# A nanobody against a DUF6968 family protein

The starting design is a 124-residue nanobody that rests its CDR2 and CDR3 loops against the helical and strand residues of a DUF6968 family protein from Corynebacterium propinquum. All structures here are predicted, and every binding outcome is computed from them rather than measured.

Target sequence: MPPMTNHKIIAQRTYELGESNFTIGFCQPRLEDDNWFCDVFTQGLEHNEFLSVGGIDQLQAIRLAISVIDSIIQAHPGAHSSGIEGVF

Starting design: QVQLVESVGGLVQPGDSLRLSCAASGPNFDRITIAWFRQVPGKEREFVSHIAEYNFTEYADSVEGRFTISRDSAKRTVYLQMNTLAPEDTAAYYCAAAQGGLSFLKRPETYDSWGQGTLVTVSS

Numbering runs sequentially along each chain, with no antibody scheme applied.

In CDR2, binder Y54 hydrogen-bonds to target E49 and lies against E49, S71, I72 and A75, while binder F56 covers the target's helical S67 and V68. Target E49 also forms a salt bridge with R31 of CDR1 and sits near the like-charged binder E53. In CDR3, L102 touches target L51 and V68, S103 hydrogen-bonds to the backbone of target S52 and G54, and F104 rests on target N35, F37, G54 and G55.

Every change is made in the binder. Each mutant is built from and compared with the reference, the best design so far, which at first is the starting design.

## CDR2 and the strand-facing part of CDR3

How does Y54->F alter the interaction between binder and target?

Result: The predicted interaction is greatly diminished. Phenylalanine still meets target E49, S71 and I72, but without a hydroxyl it cannot hydrogen-bond to E49, and it no longer reaches A75. An aromatic ring alone seems insufficient here.

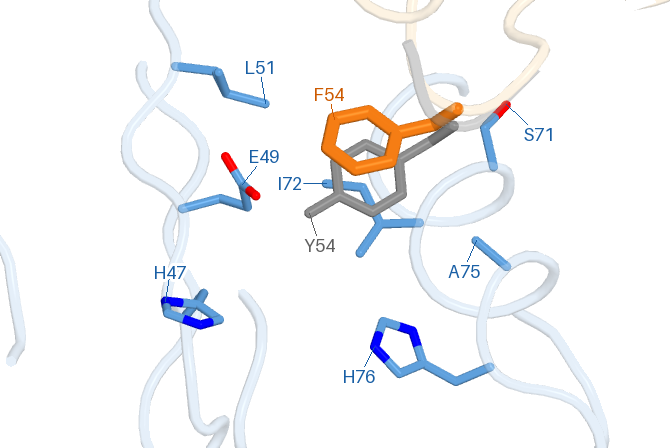
Y54->F beside target E49, S71, I72 and A75, with the old side chain gray, the new one orange and target residues blue. Dashes in these pictures mark polar contacts in a single prediction; the description keeps to bonds found in a majority of the models.

How do N55->T and S103->W together rate as a modification?

Result: Very harmful to binding, most likely. Binder position 55 only grazes target S71 with either side chain. Tryptophan at 103 lies against target F37, S52 and G54, and binder L102 gains a backbone hydrogen bond to G54, but the serine's bonds to the strand are gone. That loss is a plausible cause, though neither change is tested alone.

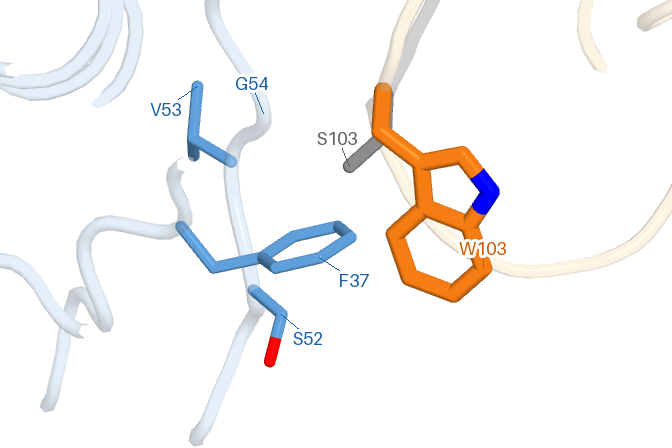
S103->W with target F37, S52, V53 and G54.

What happens to binding when the binder carries E58->V?

Result: Binding probably deteriorates sharply. This CDR2 glutamate merely brushes target L64, yet the valine mutant cannot be placed on the target with confidence. So faint a contact does not explain the drop.

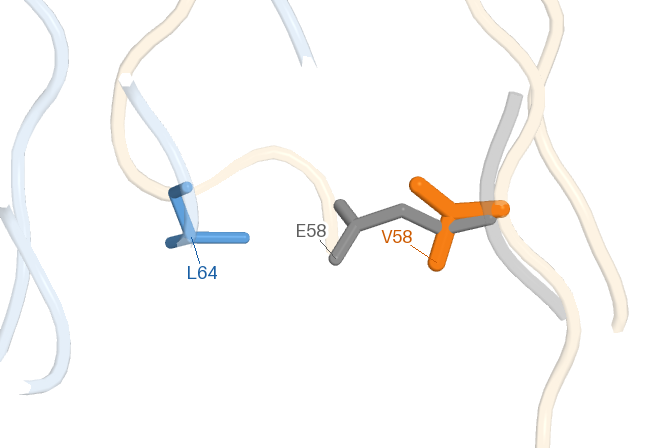
E58->V near target L64, with the mutant laid onto the earlier design's pose.

How do F56->L and F104->L together alter the interaction?

Result: The modelled interaction is much weaker, and no reliable binding arrangement emerges. In the reference, one ring covers target S67 and V68 and the other covers N35, F37, G54 and G55. Leucine is hydrophobic but smaller and not flat, so it may fit either surface poorly; this pair cannot show which.

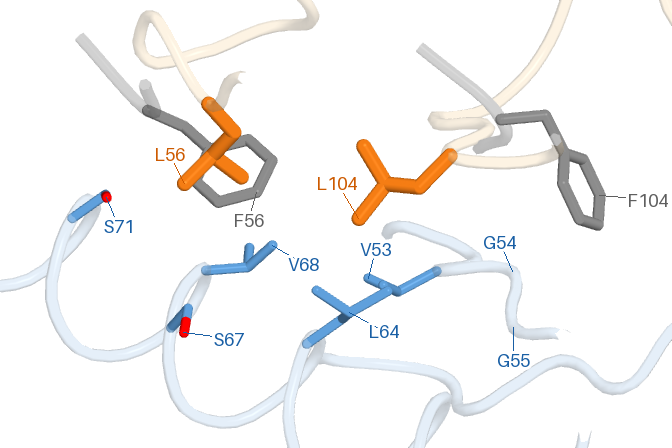
F56->L and F104->L with target V53, G54, G55, L64, S67, V68 and S71.

How does Y54->H rate as a modification?

Result: Strongly harmful, by prediction. Histidine keeps a hydrogen bond to target E49 and still touches S71 and I72 but, like phenylalanine, misses A75. The hydrogen bond is therefore not enough, and tyrosine's reach along the helix probably matters too.

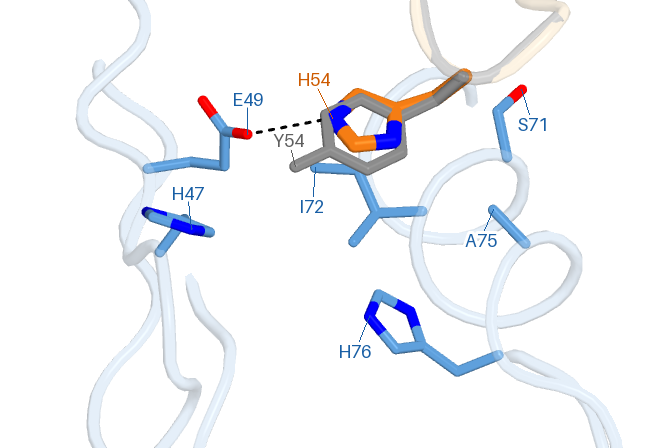
Y54->H with target E49, S71, I72 and A75.

## The loop margins and aromatic side chains

What happens to binding when the binder carries A98->V and K106->E?

Result: Binding probably improves, and the reference now carries both changes. Neither CDR3 position holds a lasting contact with the target, before or after, but binder E58 gains a salt bridge to target R63. The effect may be indirect, through loop shape or overall charge, and cannot be assigned to either change.

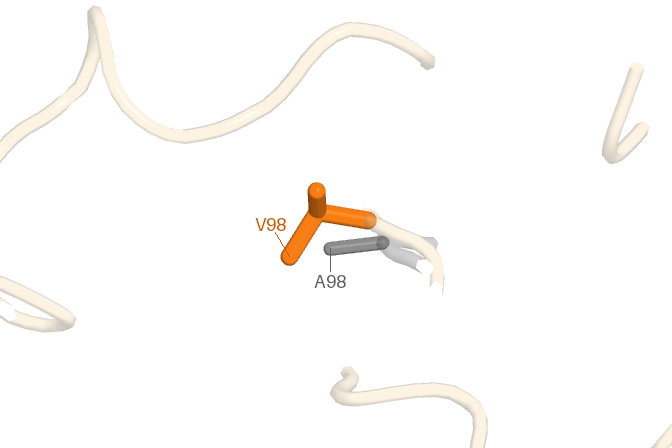
A98->V, with no target residue close enough to be drawn.

How does Y54->M alter the interaction?

Result: The interaction is expected to be greatly diminished, and the mutant's placement becomes uncertain. Flexible methionine offers neither a hydroxyl for target E49 nor a rigid ring for S71, I72 and A75. Together with the phenylalanine and histidine mutants, this suggests that the site needs tyrosine's shape and polar tip combined.

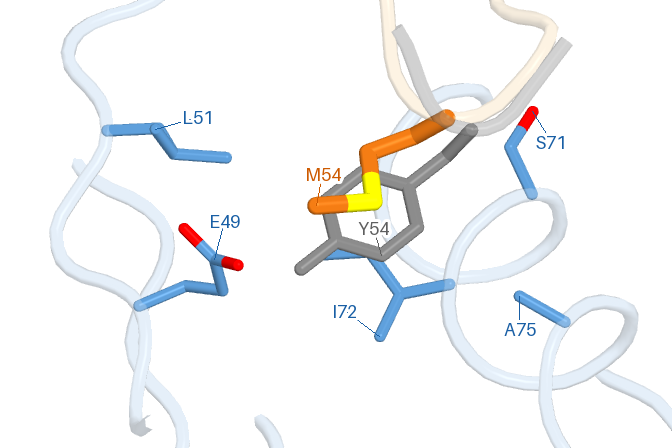
Y54->M with target E49, L51, S71, I72 and A75.

How does E58->Q rate as a modification?

Result: Neutral, most likely, so the reference keeps E58. Glutamine gives up the salt bridge to target R63 and only skims R63, L64 and S67. The charge pair thus appears dispensable, and it probably does not by itself explain the gain from A98->V and K106->E.

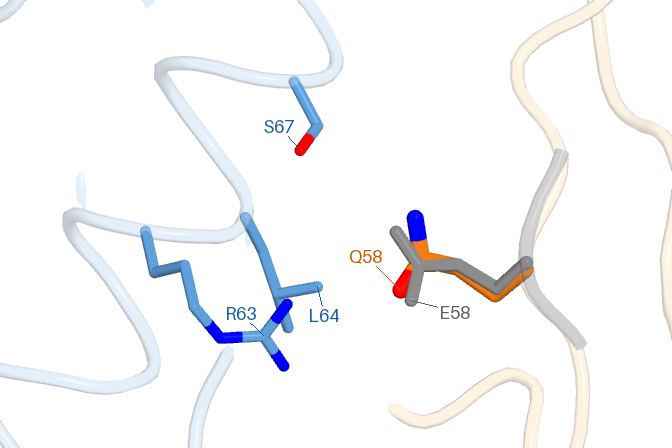
E58->Q with target R63, L64 and S67.

What happens to binding when the binder carries F104->L and R107->Y?

Result: Predicted binding falls steeply. Leucine at 104 retains target N35 and G55 but loses F37 and G54, while binder position 107 hardly touches target I56 either way. Glycines leave a strand's backbone exposed, which suits a flat ring, so F104->L is the likelier cause, although it is not isolated.

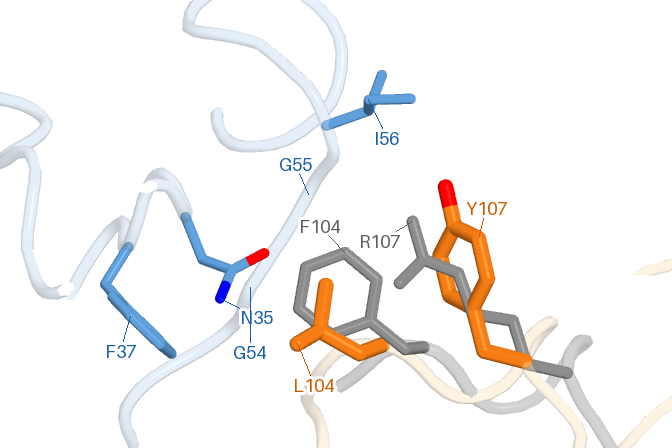
F104->L and R107->Y with target N35, F37, G54, G55 and I56.

How do E58->D and F104->L together alter the interaction?

Result: The computed interaction is greatly diminished, with no dependable fit to the target. Aspartate keeps the charge that pairs with target R63 but is shorter, and leucine again replaces the ring over F37 and the glycines. F104->L recurs in poor mutants, though the aspartate may contribute here.

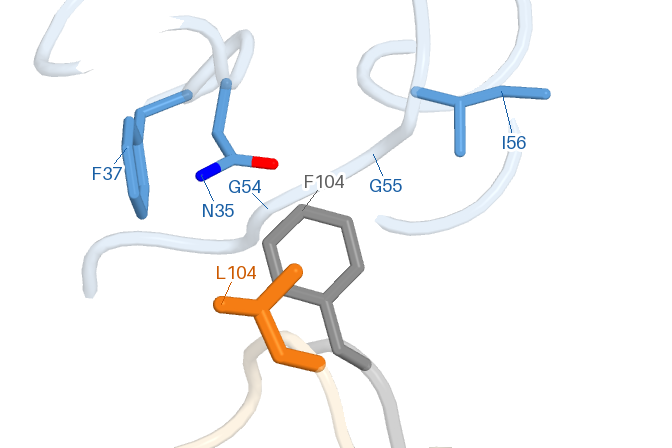
F104->L with target N35, F37, G54, G55 and I56.

How does F56->L rate on its own?

Result: Very harmful, most likely. Leucine keeps target V68 but loses S67, and the salt bridge from binder E58 to target R63 also disappears. Since glutamine at 58 tolerates losing that bridge, poorer coverage of the helix is the more plausible explanation.

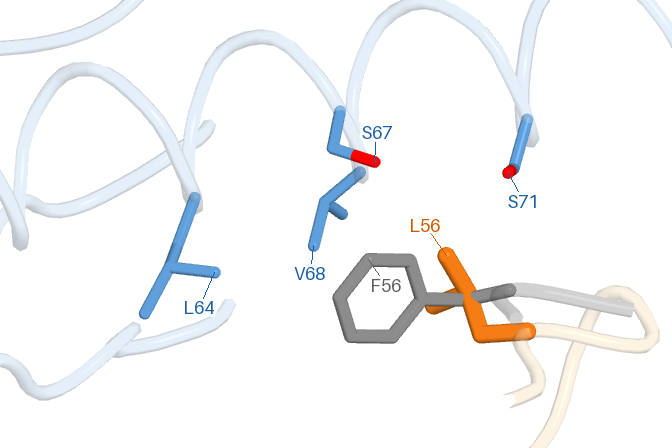
F56->L with target L64, S67, V68 and S71.

## The hydrophobic patch and its neighbours

What happens to binding when the binder carries L102->F?

Result: Binding probably improves, and F102 joins the reference. The leucine it replaces touches target L51, V53 and V68, whereas phenylalanine touches L51 and V68. The salt bridge from binder R31 to target E49 is also lost. The contacts alone do not explain the gain, but a broad ring may fill the hydrophobic space between strand and helix better.

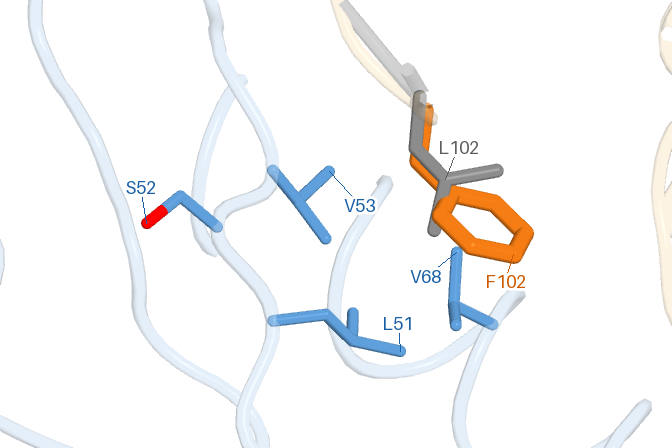
L102->F with target L51, S52, V53 and V68.

How does F104->N alter the interaction?

Result: The predicted interaction is greatly diminished. Small, polar asparagine makes only glancing contact with target N35 and leaves F37, G54 and G55 uncovered. This single change shows the position's importance and supports the idea that it needs a large, flat, nonpolar side chain.

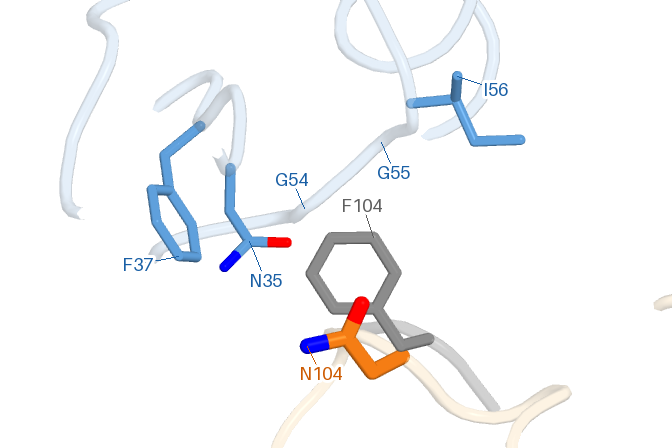
F104->N with target N35, F37, G54, G55 and I56.

How does E53->I rate as a modification?

Result: Harmful to binding, most likely. Isoleucine removes a negative charge near target E49 and settles against target L51, and binder R31 regains its salt bridge to E49. All of this looks favorable, so the contacts do not account for the decline. The branched side chain may suit the shape of CDR2 less well.

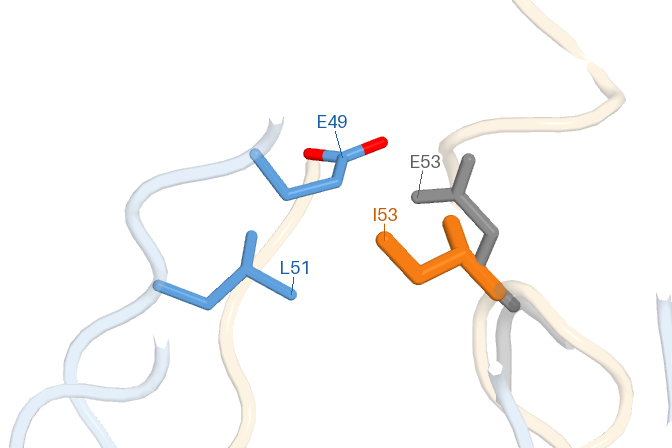
E53->I with target E49 and L51.

What happens to binding when the binder carries F102->M?

Result: Binding probably deteriorates. Methionine reaches the same target residues as phenylalanine, L51 and V68. As with leucine, the difference may lie in the quality of the fit, with a rigid ring covering this patch better than an aliphatic chain.

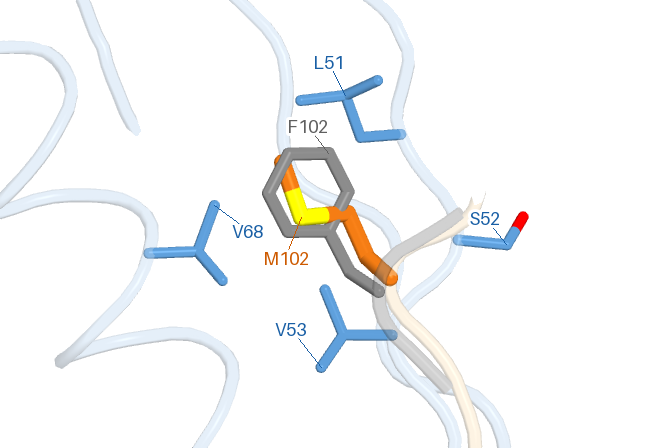
F102->M with target L51, S52, V53 and V68.

How does E58->Q alter the interaction now that the reference has F102?

Result: It leaves the modelled interaction essentially unaltered, and E58 stays. Here the glutamate both pairs with target R63 and lies against L64, while glutamine touches each only lightly. Again, a neutral polar side chain of similar length seems to serve about as well.

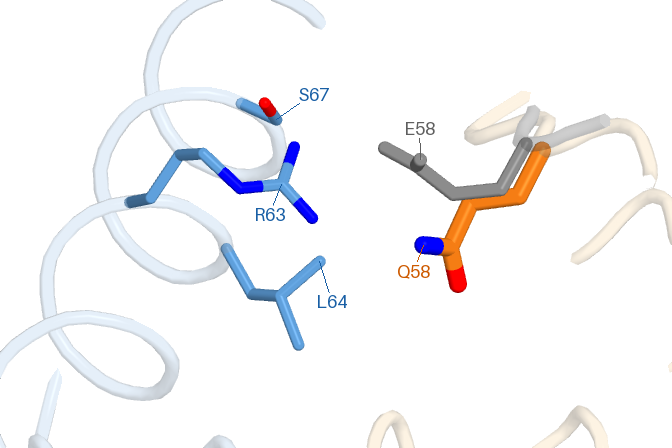
E58->Q with target R63, L64 and S67.

How do E58->V and F102->I together rate as a modification?

Result: Harmful, according to the prediction. Valine has no lasting hold on target R63 or L64, and isoleucine keeps V68 but loses L51. The salt bridge from binder R31 to target E49 returns without making up the difference. Either change could be responsible, given the earlier results for valine at 58 and non-aromatic side chains at 102.

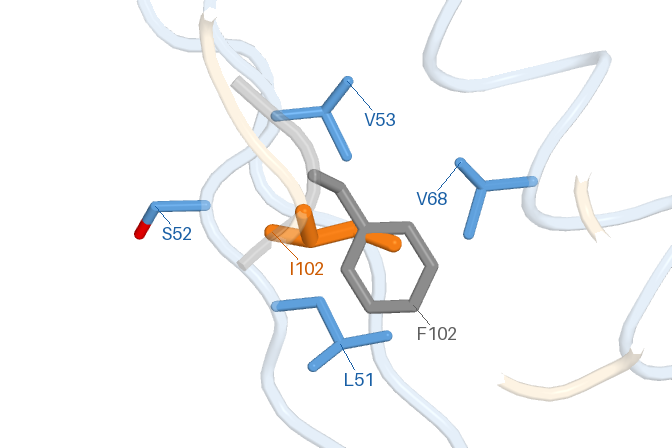
F102->I with target L51, S52, V53 and V68.

What happens to binding when the binder carries F56->A and E58->Q?

Result: Binding probably deteriorates a great deal. Alanine leaves target S67 and V68 uncovered and just brushes S71, while glutamine skims R63 and L64. Because E58->Q alone is about neutral in this same reference, the loss points to removal of the F56 ring.

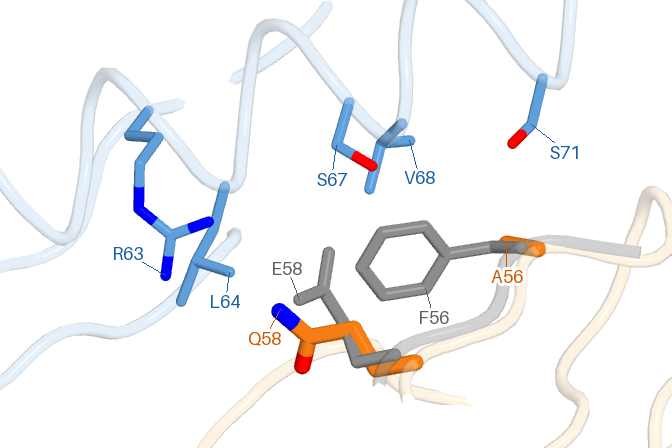
F56->A and E58->Q with target R63, L64, S67, V68 and S71.

## The interface as a whole

The best design carries A98->V, K106->E and L102->F. It is predicted to bind better than the starting design, and its interface is modelled with confidence.

Final design: QVQLVESVGGLVQPGDSLRLSCAASGPNFDRITIAWFRQVPGKEREFVSHIAEYNFTEYADSVEGRFTISRDSAKRTVYLQMNTLAPEDTAAYYCAAVQGGFSFLERPETYDSWGQGTLVTVSS

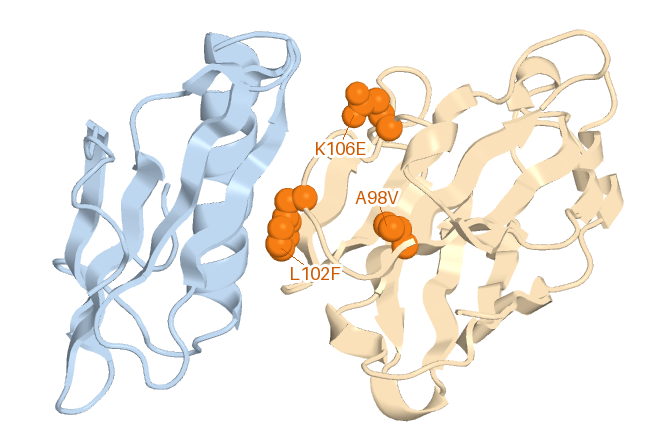
The final complex, with the target pale blue, the binder pale orange and the side chains that differ from the start as orange spheres.

The predictions favor a binder whose interface is carried by aromatic side chains. In CDR2, that means tyrosine at 54, bonding to target E49 and reaching along the helix to A75, and phenylalanine at 56 over target S67 and V68. In CDR3, it means phenylalanine at 102 against target L51 and V68, and phenylalanine at 104 over target N35, F37, G54 and G55.

Around these, the predictions favor keeping binder S103 for its hydrogen bonds to the target backbone, though its only replacement comes paired with another change. Binder position 58 accepts glutamate or glutamine near target R63, and position 53 does better with glutamate than isoleucine. V98 and E106 are favored as a pair, despite having no steady target contact.

The changes to avoid are smaller or non-aromatic replacements for the rings, and valine at 58. Salt bridges are a poor guide here: the one to target R63 can go at little predicted cost, and the one to target E49 returns in mutants expected to bind less well.